Side-chain variants of a minibinder against a Bacteroidales metallo-beta-lactamase domain-containing protein

A site built mostly from loops presents an irregular mixture of hydrophobic side chains, charges and exposed backbone, and a binder must compensate for the water it displaces from the polar groups. Here a 93-residue minibinder was varied against such a site on a metallo-beta-lactamase domain-containing protein from Bacteroidales. All structures and binding outcomes were computed predictions, and none was measured experimentally.

Target sequence: MNTIRIENDLLQSATYLFDGYLVDCGDSEKIIEALGDRELKGVFLTHCHQDHIYGIEKVLNRYPHAKVYCSQKTFEGLHDDHLNLSYIIPEYSFCFTKDENVVILEEGKHTIDDMMVEVLSTSGHSEDCLSFIIEDKIFTGDSYIPFAKVFTKWPTSKKALALENEAKLKEIADTLNLKVFPGHWTR

Starting binder sequence: QESEEERDKIYDLFQDIVEVIIKKMYPDSGFEFDDDDDDDYDDEDYEEIIEEVKGMDDENLSKLIKRMFGIFNNPDSFEEFKKKLLEEAKKLQ

Here is the predicted structure of the unmutated complex.
């Protein structure tokens, strides 16, 4: 699986593109450019913080058949500027209108378009956090960033849980020899 | 490794300053601006950063958060991070 990292302008967050899927959905113009003539099949959201979702409405306007895979709490956060922290940087605000495209994923193994996706509930950085294992890769959002400490000072953070799940993600990635795709700073 | 301790100091300061900013921008959440809250930074640069933050409106606090992420993306050392952060805070005042 060839994975492209797209660095978003807002807070230098990451969006990943592979096989017509995204993990997170930041800068819509960069996403559309990276897709070129390819179709977008779906978007996996790790969590609803603004810098990871701010392009979602525009992307779904362009690719209206794409599905959005996320936790129930991430879905709630798409509609709530306090849960997604967009009140802090209001010029990147958006109104989400694509509820029919959303597919709620619970923790566990899923088959999506013949692709095996293992979903881990990794709450702590925020309550809604998911991590996704696909083949030899793990997409950890902001729940685990190699060479960094999990950020626990947002109003939506639960510090003890964040530290616990950061340690679990590191152990899982190391034990299974997974390549880590974090939500910020790969180096 | 040796740089791990430097990195930890940078991350701790980064998170502490963001917390101060959020408490100021979101005061009805029950947050209090409390100096004994979180740190052992016994230096004038930190105290000066906090004073700059206390004087900012919400627009400038939002700008500071964005600049902090830019500085944090390329940290040289803890002392350099503090100096860059103070310089950016002063530019917004």
């Amino acid at each position: 699986m060839n994975t492209i990292r797209i660095e978003n302008d807002l807070l230098q967050s990451a969006t990943y593109l592979f096989d017509g899927y995204l993990v997170d959905c930041g800068d819509s113009e960069k996403i559309i450019e990276a897709l070129g003539d390819r179709e977008l099949k779906g978007v996996f959201l790790t969590h609803c913080h603004q810098d990871h979702i701010y392009g979602i409405e525009k992307v779904l306007n362009r690719y209206p058949h794409a599905k959005v895979y996320c936790s129930q709490k991430t879905f709630e956060g798409l509609h709530d500027d306090h849960l997604n922290l967009s009140y802090i940087i209001p010029e990147y605000s958006f109104c989400f209108t694509k509820d029919e495209n959303v597919v709620i994923l619970e923790e566990g193994k899923h088959t999506i378009d013949d692709m095996m996706v293992e979903v881990l509930s990794t709450s702590g950085h925020s309550e809604d956090c998911l991590s996704f294992i696909i083949e030899d890769k793990i997409f950890t959002g902001d729940s685990y960033i190699p060479f960094a400490k999990v950020f626990t000072k947002w109003p939506t953070s639960k510090k003890a849980l964040a530290l616990e799940n950061e340690a679990k993600l590191k152990e899982i990635a190391d034990t299974l020899n997974l390549k880590v795709f974090p939500g910020h700073w790969t180096r | 490794q040796e740089s791990e301790e430097e990195r930890d100091k940078i991350y701790d300061l980064f998170q502490d300053i963001v917390e101060v900013i959020i408490k100021k921008m979101y005061p009805d959440s029950g947050f209090e601006f409390d100096d004994d809250d979180d740190d052992d930074y016994d230096d004038e640069d930190y105290e000066e950063i906090i004073e700059e933050v206390k004087g900012m409106d919400d627009e400038n606090l939002s700008k500071l958060i964005k600049r902090m992420f830019g500085i944090f993306n390329n940290p040289d050392s803890f002392e350099e991070f503090k100096k860059k952060l103070l310089e950016e805070a002063k530019k917004l005042q």

Each variant was made from, and compared with, the running best, initially the starting design. Mutations always refer to the binder, and target residues are identified as such.

The first variant combined F69L, F72M and N73H in helix 3 and was strongly disfavored by the calculation. F69 had rested against target L11 and H184, while N73 had grazed target Q12 and W185 and F72 had lacked a stable partner. The variant could not be placed reliably on the target. Loss of the aromatic ring at 69 was a plausible cause, although it was not isolated.

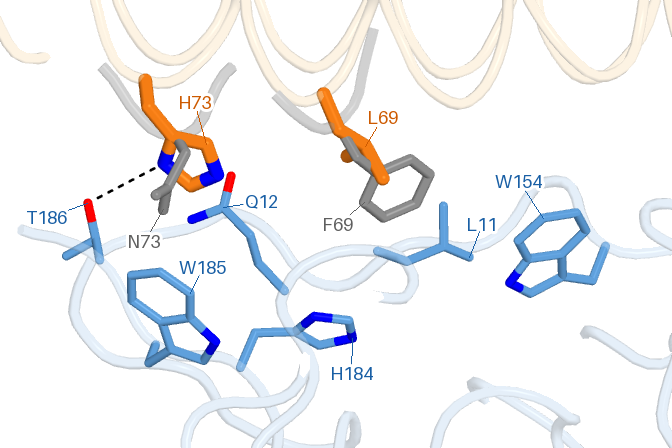
N73H and F69L beside target L11, Q12, H184 and W185, with old side chains in gray, new ones in orange and target residues in blue. The close-ups each come from a single predicted structure, whose polar contacts are dashed; only those that persist from model to model count as bonds in the text.

D16E and I17V in helix 1, with the loop mutation F31Y, left predicted binding essentially unchanged. The longer acid at 16 kept the salt bridge to target K153, tyrosine at 31 still lay against target P155, and position 17 remained outside the interface. These conservative exchanges were not carried forward.

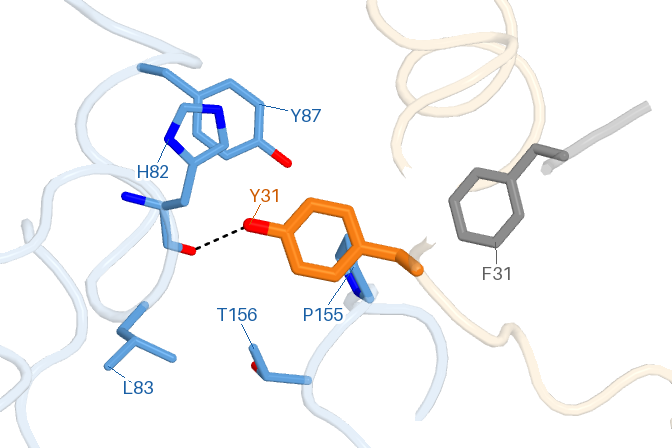
F31Y near target H82, Y87 and P155, with the old binder superimposed on the new pose.

Predicted binding was reduced by Y11M and M25W in helix 1 together with F31W. Y11 had hydrogen-bonded to the backbone of target F147 and lain along target F147, A148 and K149, whereas methionine reached only the lysine. The tryptophans at 25 and 31 preserved contact with target I88 and P155, respectively, but binder I22 lost its hold on target I88. Either the diminished contact at 11 or the added bulk could have been responsible.

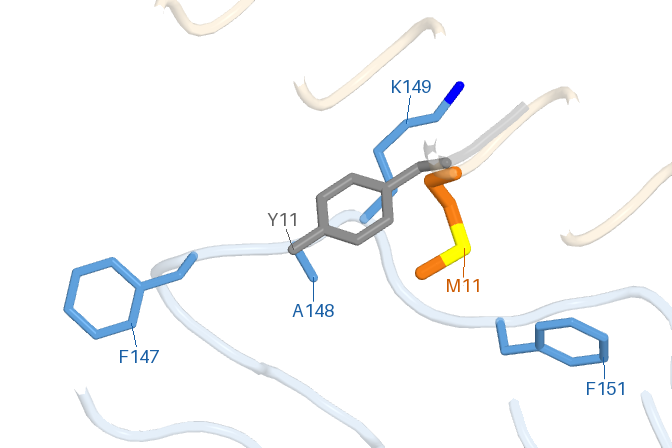
Y11M beside target F147, A148 and K149.

Y11S alone was favored by the calculation. The hydrogen bond from position 11 moved from the backbone of target F147 to that of target K149, which binder Q15 now also bonded. Binder R7 gained contact with target A148 and binder F14 with target W185, although binder I22 parted from target P155. A small hydroxyl side chain probably let helix 1 settle closer to the target loop while still satisfying its backbone. This variant became the running best.

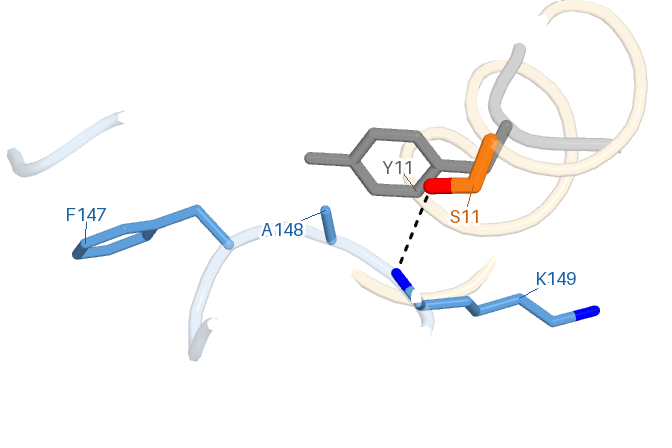
Y11S beside target F147, A148 and K149.

The loop mutations D34S and D36E made no appreciable difference to predicted binding and were not kept. Both aspartates had contacted target K159, with D36 forming a salt bridge, and neither replacement engaged the target consistently. That ion pair therefore appeared dispensable, as solvent-exposed salt bridges often are.

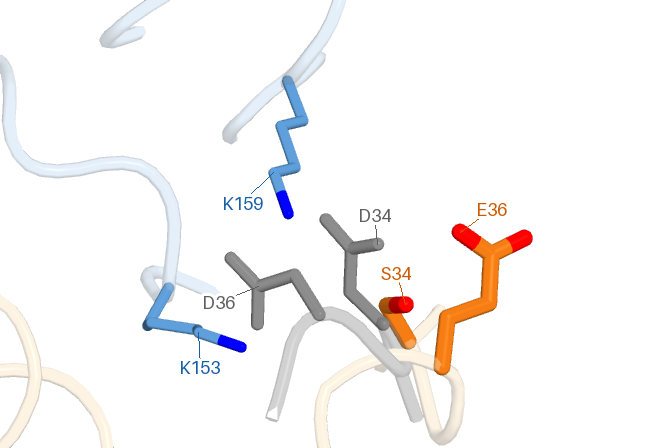
D34S and D36E with target K153 and K159.

The calculation was indifferent to F69Y alone. Tyrosine occupied the same patch as phenylalanine, formed by target L11, H184 and W185, and its backbone added a hydrogen bond to target W185. The site evidently accommodated the extra hydroxyl, but the running best kept F69.

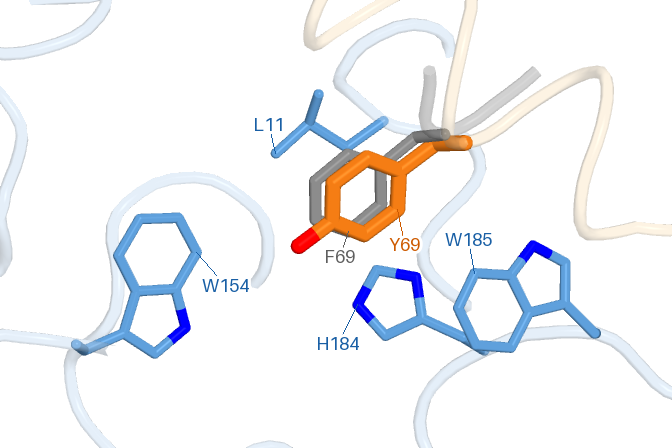
F69Y among target L11, W154, H184 and W185.

A variant carrying D16Y, V18D and F31Y showed greatly reduced predicted binding. Position 16 lost its salt bridge to target K153. V18, in helix 1, had sat against target F151 and W154, and aspartate retained only the former. Burying a carboxylate beside aromatic rings is costly, which may have compounded the lost ion pair. New hydrogen bonds from Y31 to the backbone of target H82 and L83 did not rescue the variant.

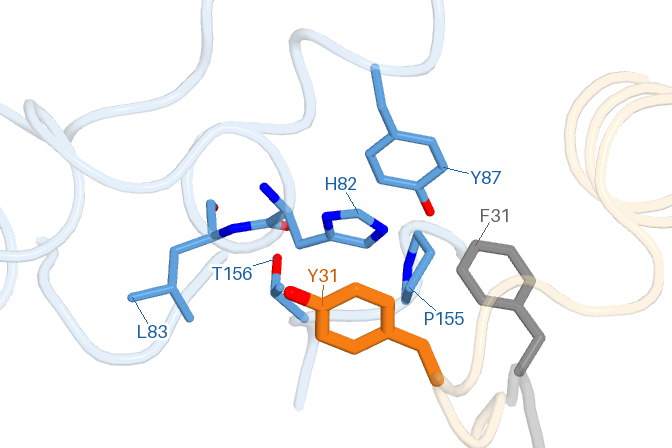
F31Y near target H82, L83, Y87 and P155, with the old binder overlaid on the new pose.

Q15M, M25E and F72W together were strongly disfavored, and no dependable binding geometry emerged. Q15 had hydrogen-bonded from helix 1 to the backbone of target K149, V150 and T152, a network that the methionine side chain cannot reproduce. Its removal was the likeliest explanation, although a new charge at 25 near target I88, or a larger ring at 72 beside target A148 and W185, could have contributed.

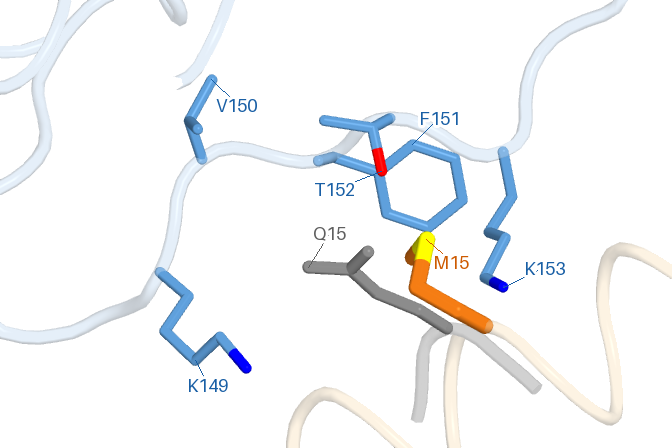
Q15M beside target K149 through K153, with the variant superimposed on the earlier design's pose.

With D8Q in helix 1, Q15K and F69Q, predicted binding was sharply reduced, and the binder's placement was again uncertain. D8 had leaned on target K149. Lysine at 15 could donate hydrogen bonds but, unlike glutamine, could not accept them, and glutamine at 69 offered no ring to target L11, H184 and W185. The individual costs could not be separated.

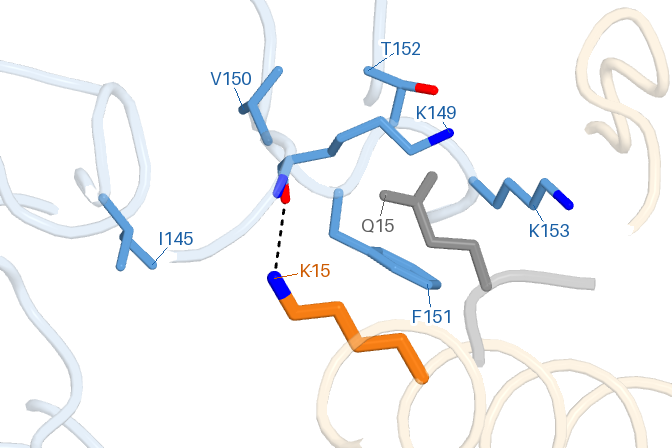
Q15K beside target K149, V150, F151 and T152.

Pairing F72M with the loop mutation P75R improved predicted binding. Proline had made no lasting contact, whereas arginine hydrogen-bonded to the backbone of target F147. Methionine at 72 kept contact with target W185 while giving up target A148, and binder N73 gained a hydrogen bond to the backbone of target T186. The new polar contacts plausibly supplied the gain, though this variant did not separate the mutations. Both entered the running best.

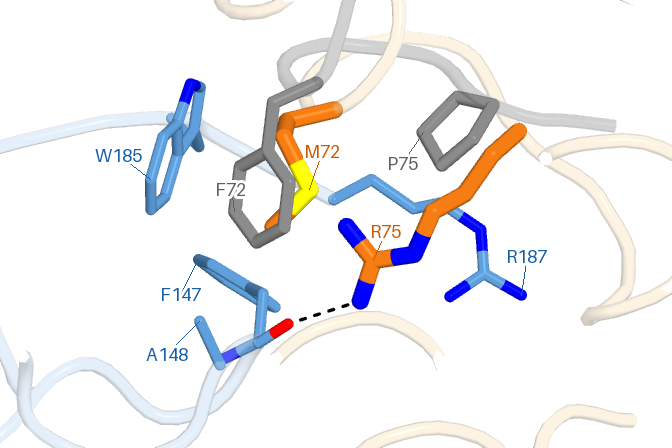
F72M and P75R with target F147, A148, W185 and R187.

The calculation disfavored the combination of R7E, D16E and R75K. R7, in helix 1, had hydrogen-bonded to the backbone of target P146 and touched target F147 and A148, but glutamate kept only the contact with target F147. K75 lost the bond to the backbone of target F147, and E16 now merely brushed target K153. Because D16E had been tolerated earlier, the arginine replacements were the more likely causes.

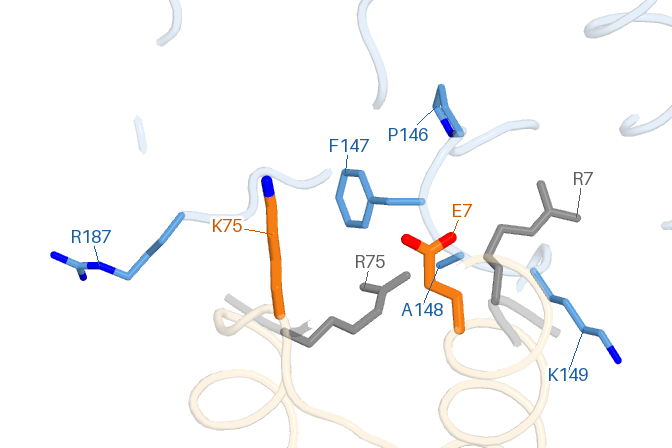
R7E and R75K with target P146, F147, A148 and R187.

Q1M with F69Y left predicted binding about level and was not retained. The binder's N-terminal residue had no regular partner in either form. Y69 touched target L11, Q12 and H184, while binder positions 14, 69, 72 and 73 all lost packing against target W185. New contacts from binder N73 to target T186 and the backbone of target W185 may have compensated.

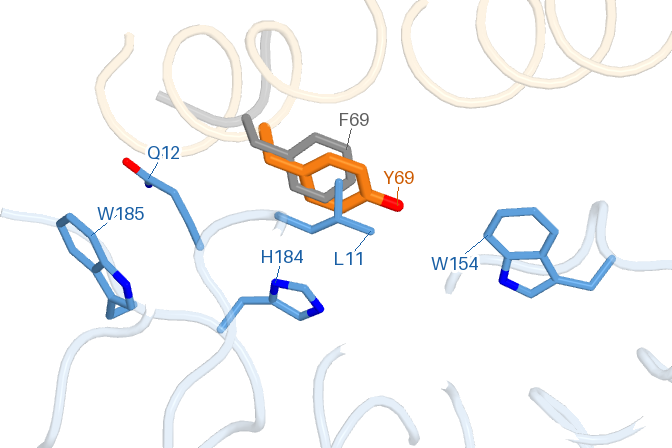
F69Y with target L11, Q12, H184 and W185.

R7K alone was neither favored nor disfavored. Lysine still lay against target F147 and A148 but lacked the hydrogen bond to target P146, suggesting that this bond mattered little when a long, positive side chain remained. The running best kept R7.

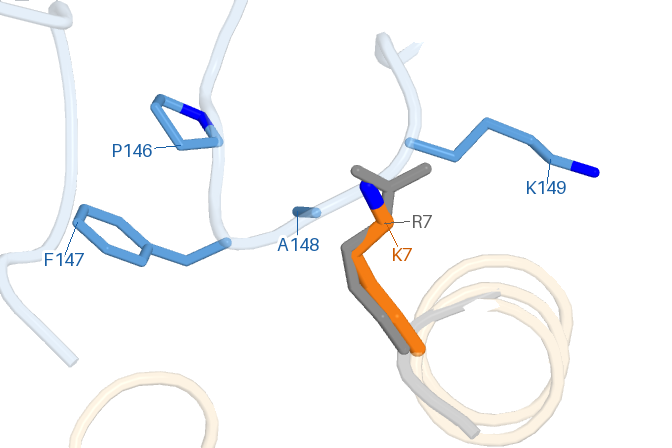
R7K beside target P146, F147 and A148.

Predicted binding was reduced when the loop mutation E32Q accompanied F69V and M72L. Valine at 69 reached target L11 but no longer target H184 or W185, and leucine at 72 also lost target W185, as did binder F14. Q32 gained only a glancing contact with target P155. The shorter side chains on helix 3 probably left this aromatic patch poorly covered.

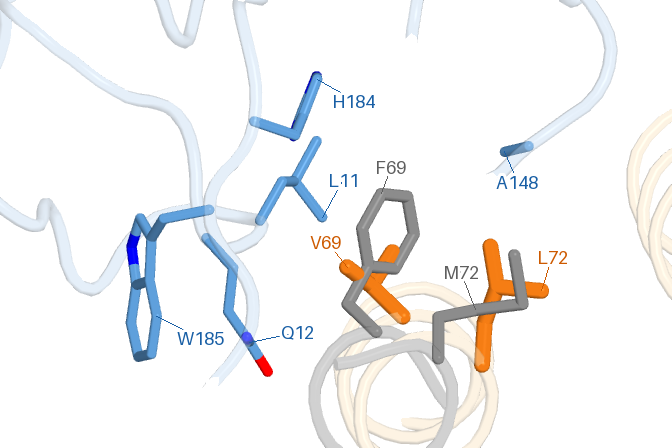
F69V and M72L with target L11, A148, H184 and W185.

I22L in helix 1, the loop mutation S29I and F69Y were jointly favored by the calculation. Leucine at 22 kept target I88 and added target W154. Serine at 29 had only skimmed target Y87, whereas isoleucine rested against target Y87 and P155. Y69 preserved the contacts of phenylalanine. Since F69Y had been neutral before, broader hydrophobic contact at 22 or 29 was the more plausible source of the gain. All three mutations were carried forward.

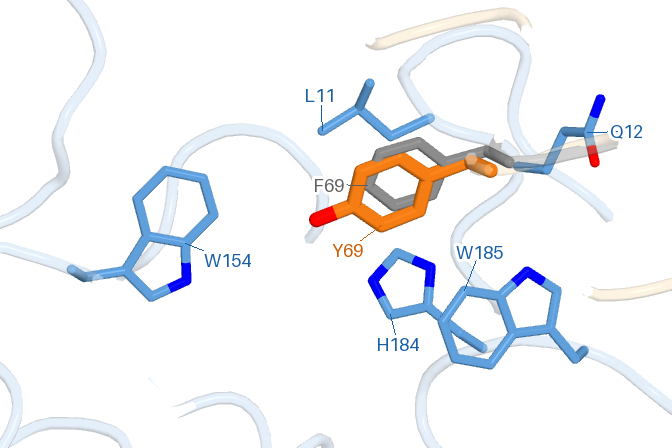
F69Y surrounded by target L11, W154, H184 and W185.

After Q1E and I29V, predicted binding was effectively unchanged, and neither was adopted. Position 1 still had no consistent partner. Valine at 29 lost target P155 and scarcely reached target Y87, which suggested that the fuller contact made by isoleucine was not essential.

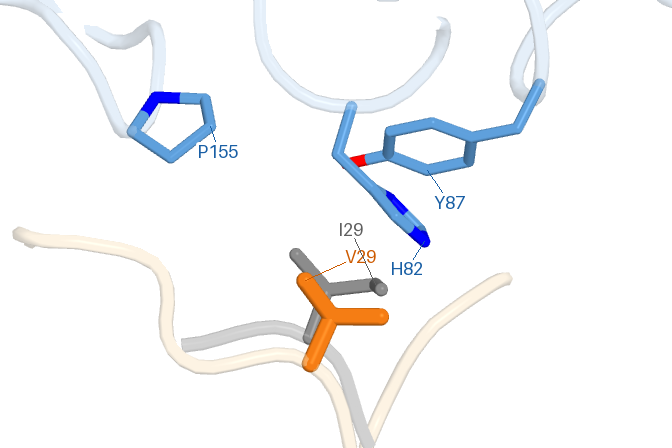
I29V near target H82, Y87 and P155.

R75A alone reduced predicted binding. Alanine could not make the hydrogen bond to the backbone of target F147 and only grazed target R187, while binder N73 lost its hydrogen bonds to target T186. This isolated a contribution from R75, probably through both its own bond and support of neighboring contacts.

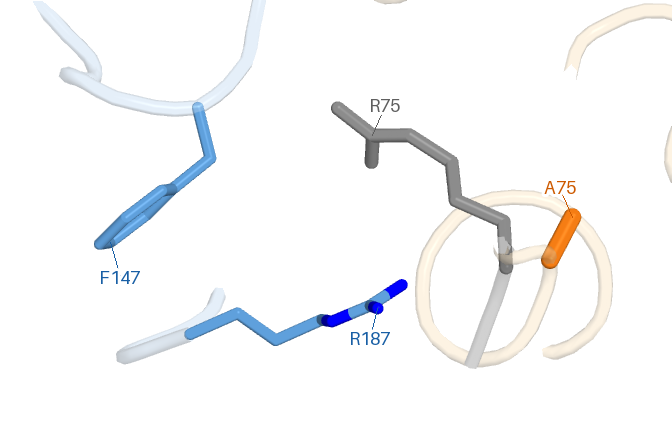
R75A with target F147 and R187.

The overall best design carried Y11S, I22L, S29I, F69Y, F72M and P75R. Its predicted binding was greatly improved over the start, and its interface was modelled with confidence.

Final binder sequence: QESEEERDKISDLFQDIVEVILKKMYPDIGFEFDDDDDDDYDDEDYEEIIEEVKGMDDENLSKLIKRMYGIMNNRDSFEEFKKKLLEEAKKLQ

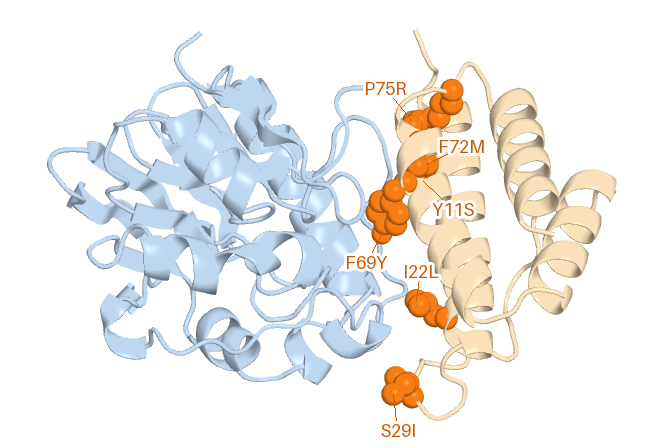
The final complex, with the target in pale blue, the binder in pale orange and side chains that differ from the start as orange spheres.

Taken together, the predictions favored a binder that hydrogen-bonded to the target backbone between F147 and T152, using a small hydroxyl residue at binder position 11, glutamine at 15 and arginine at 75. Arginine or lysine served at 7, and acids at 12, 16 and 19 paired with target K149 and K153. Hydrophobic residues at 14, 18 and 22 covered target F151, W154 and I88, while phenylalanine or tyrosine at 69, alongside methionine at 72, covered target L11, H184 and W185. Binder positions 1, 34 and 36 tolerated the changes tried. The calculation disfavored alanine at 75 and, on the less direct evidence of combined mutations, argued against replacing Q15, placing an acid at 7 or 18, or removing the aromatic ring at 69.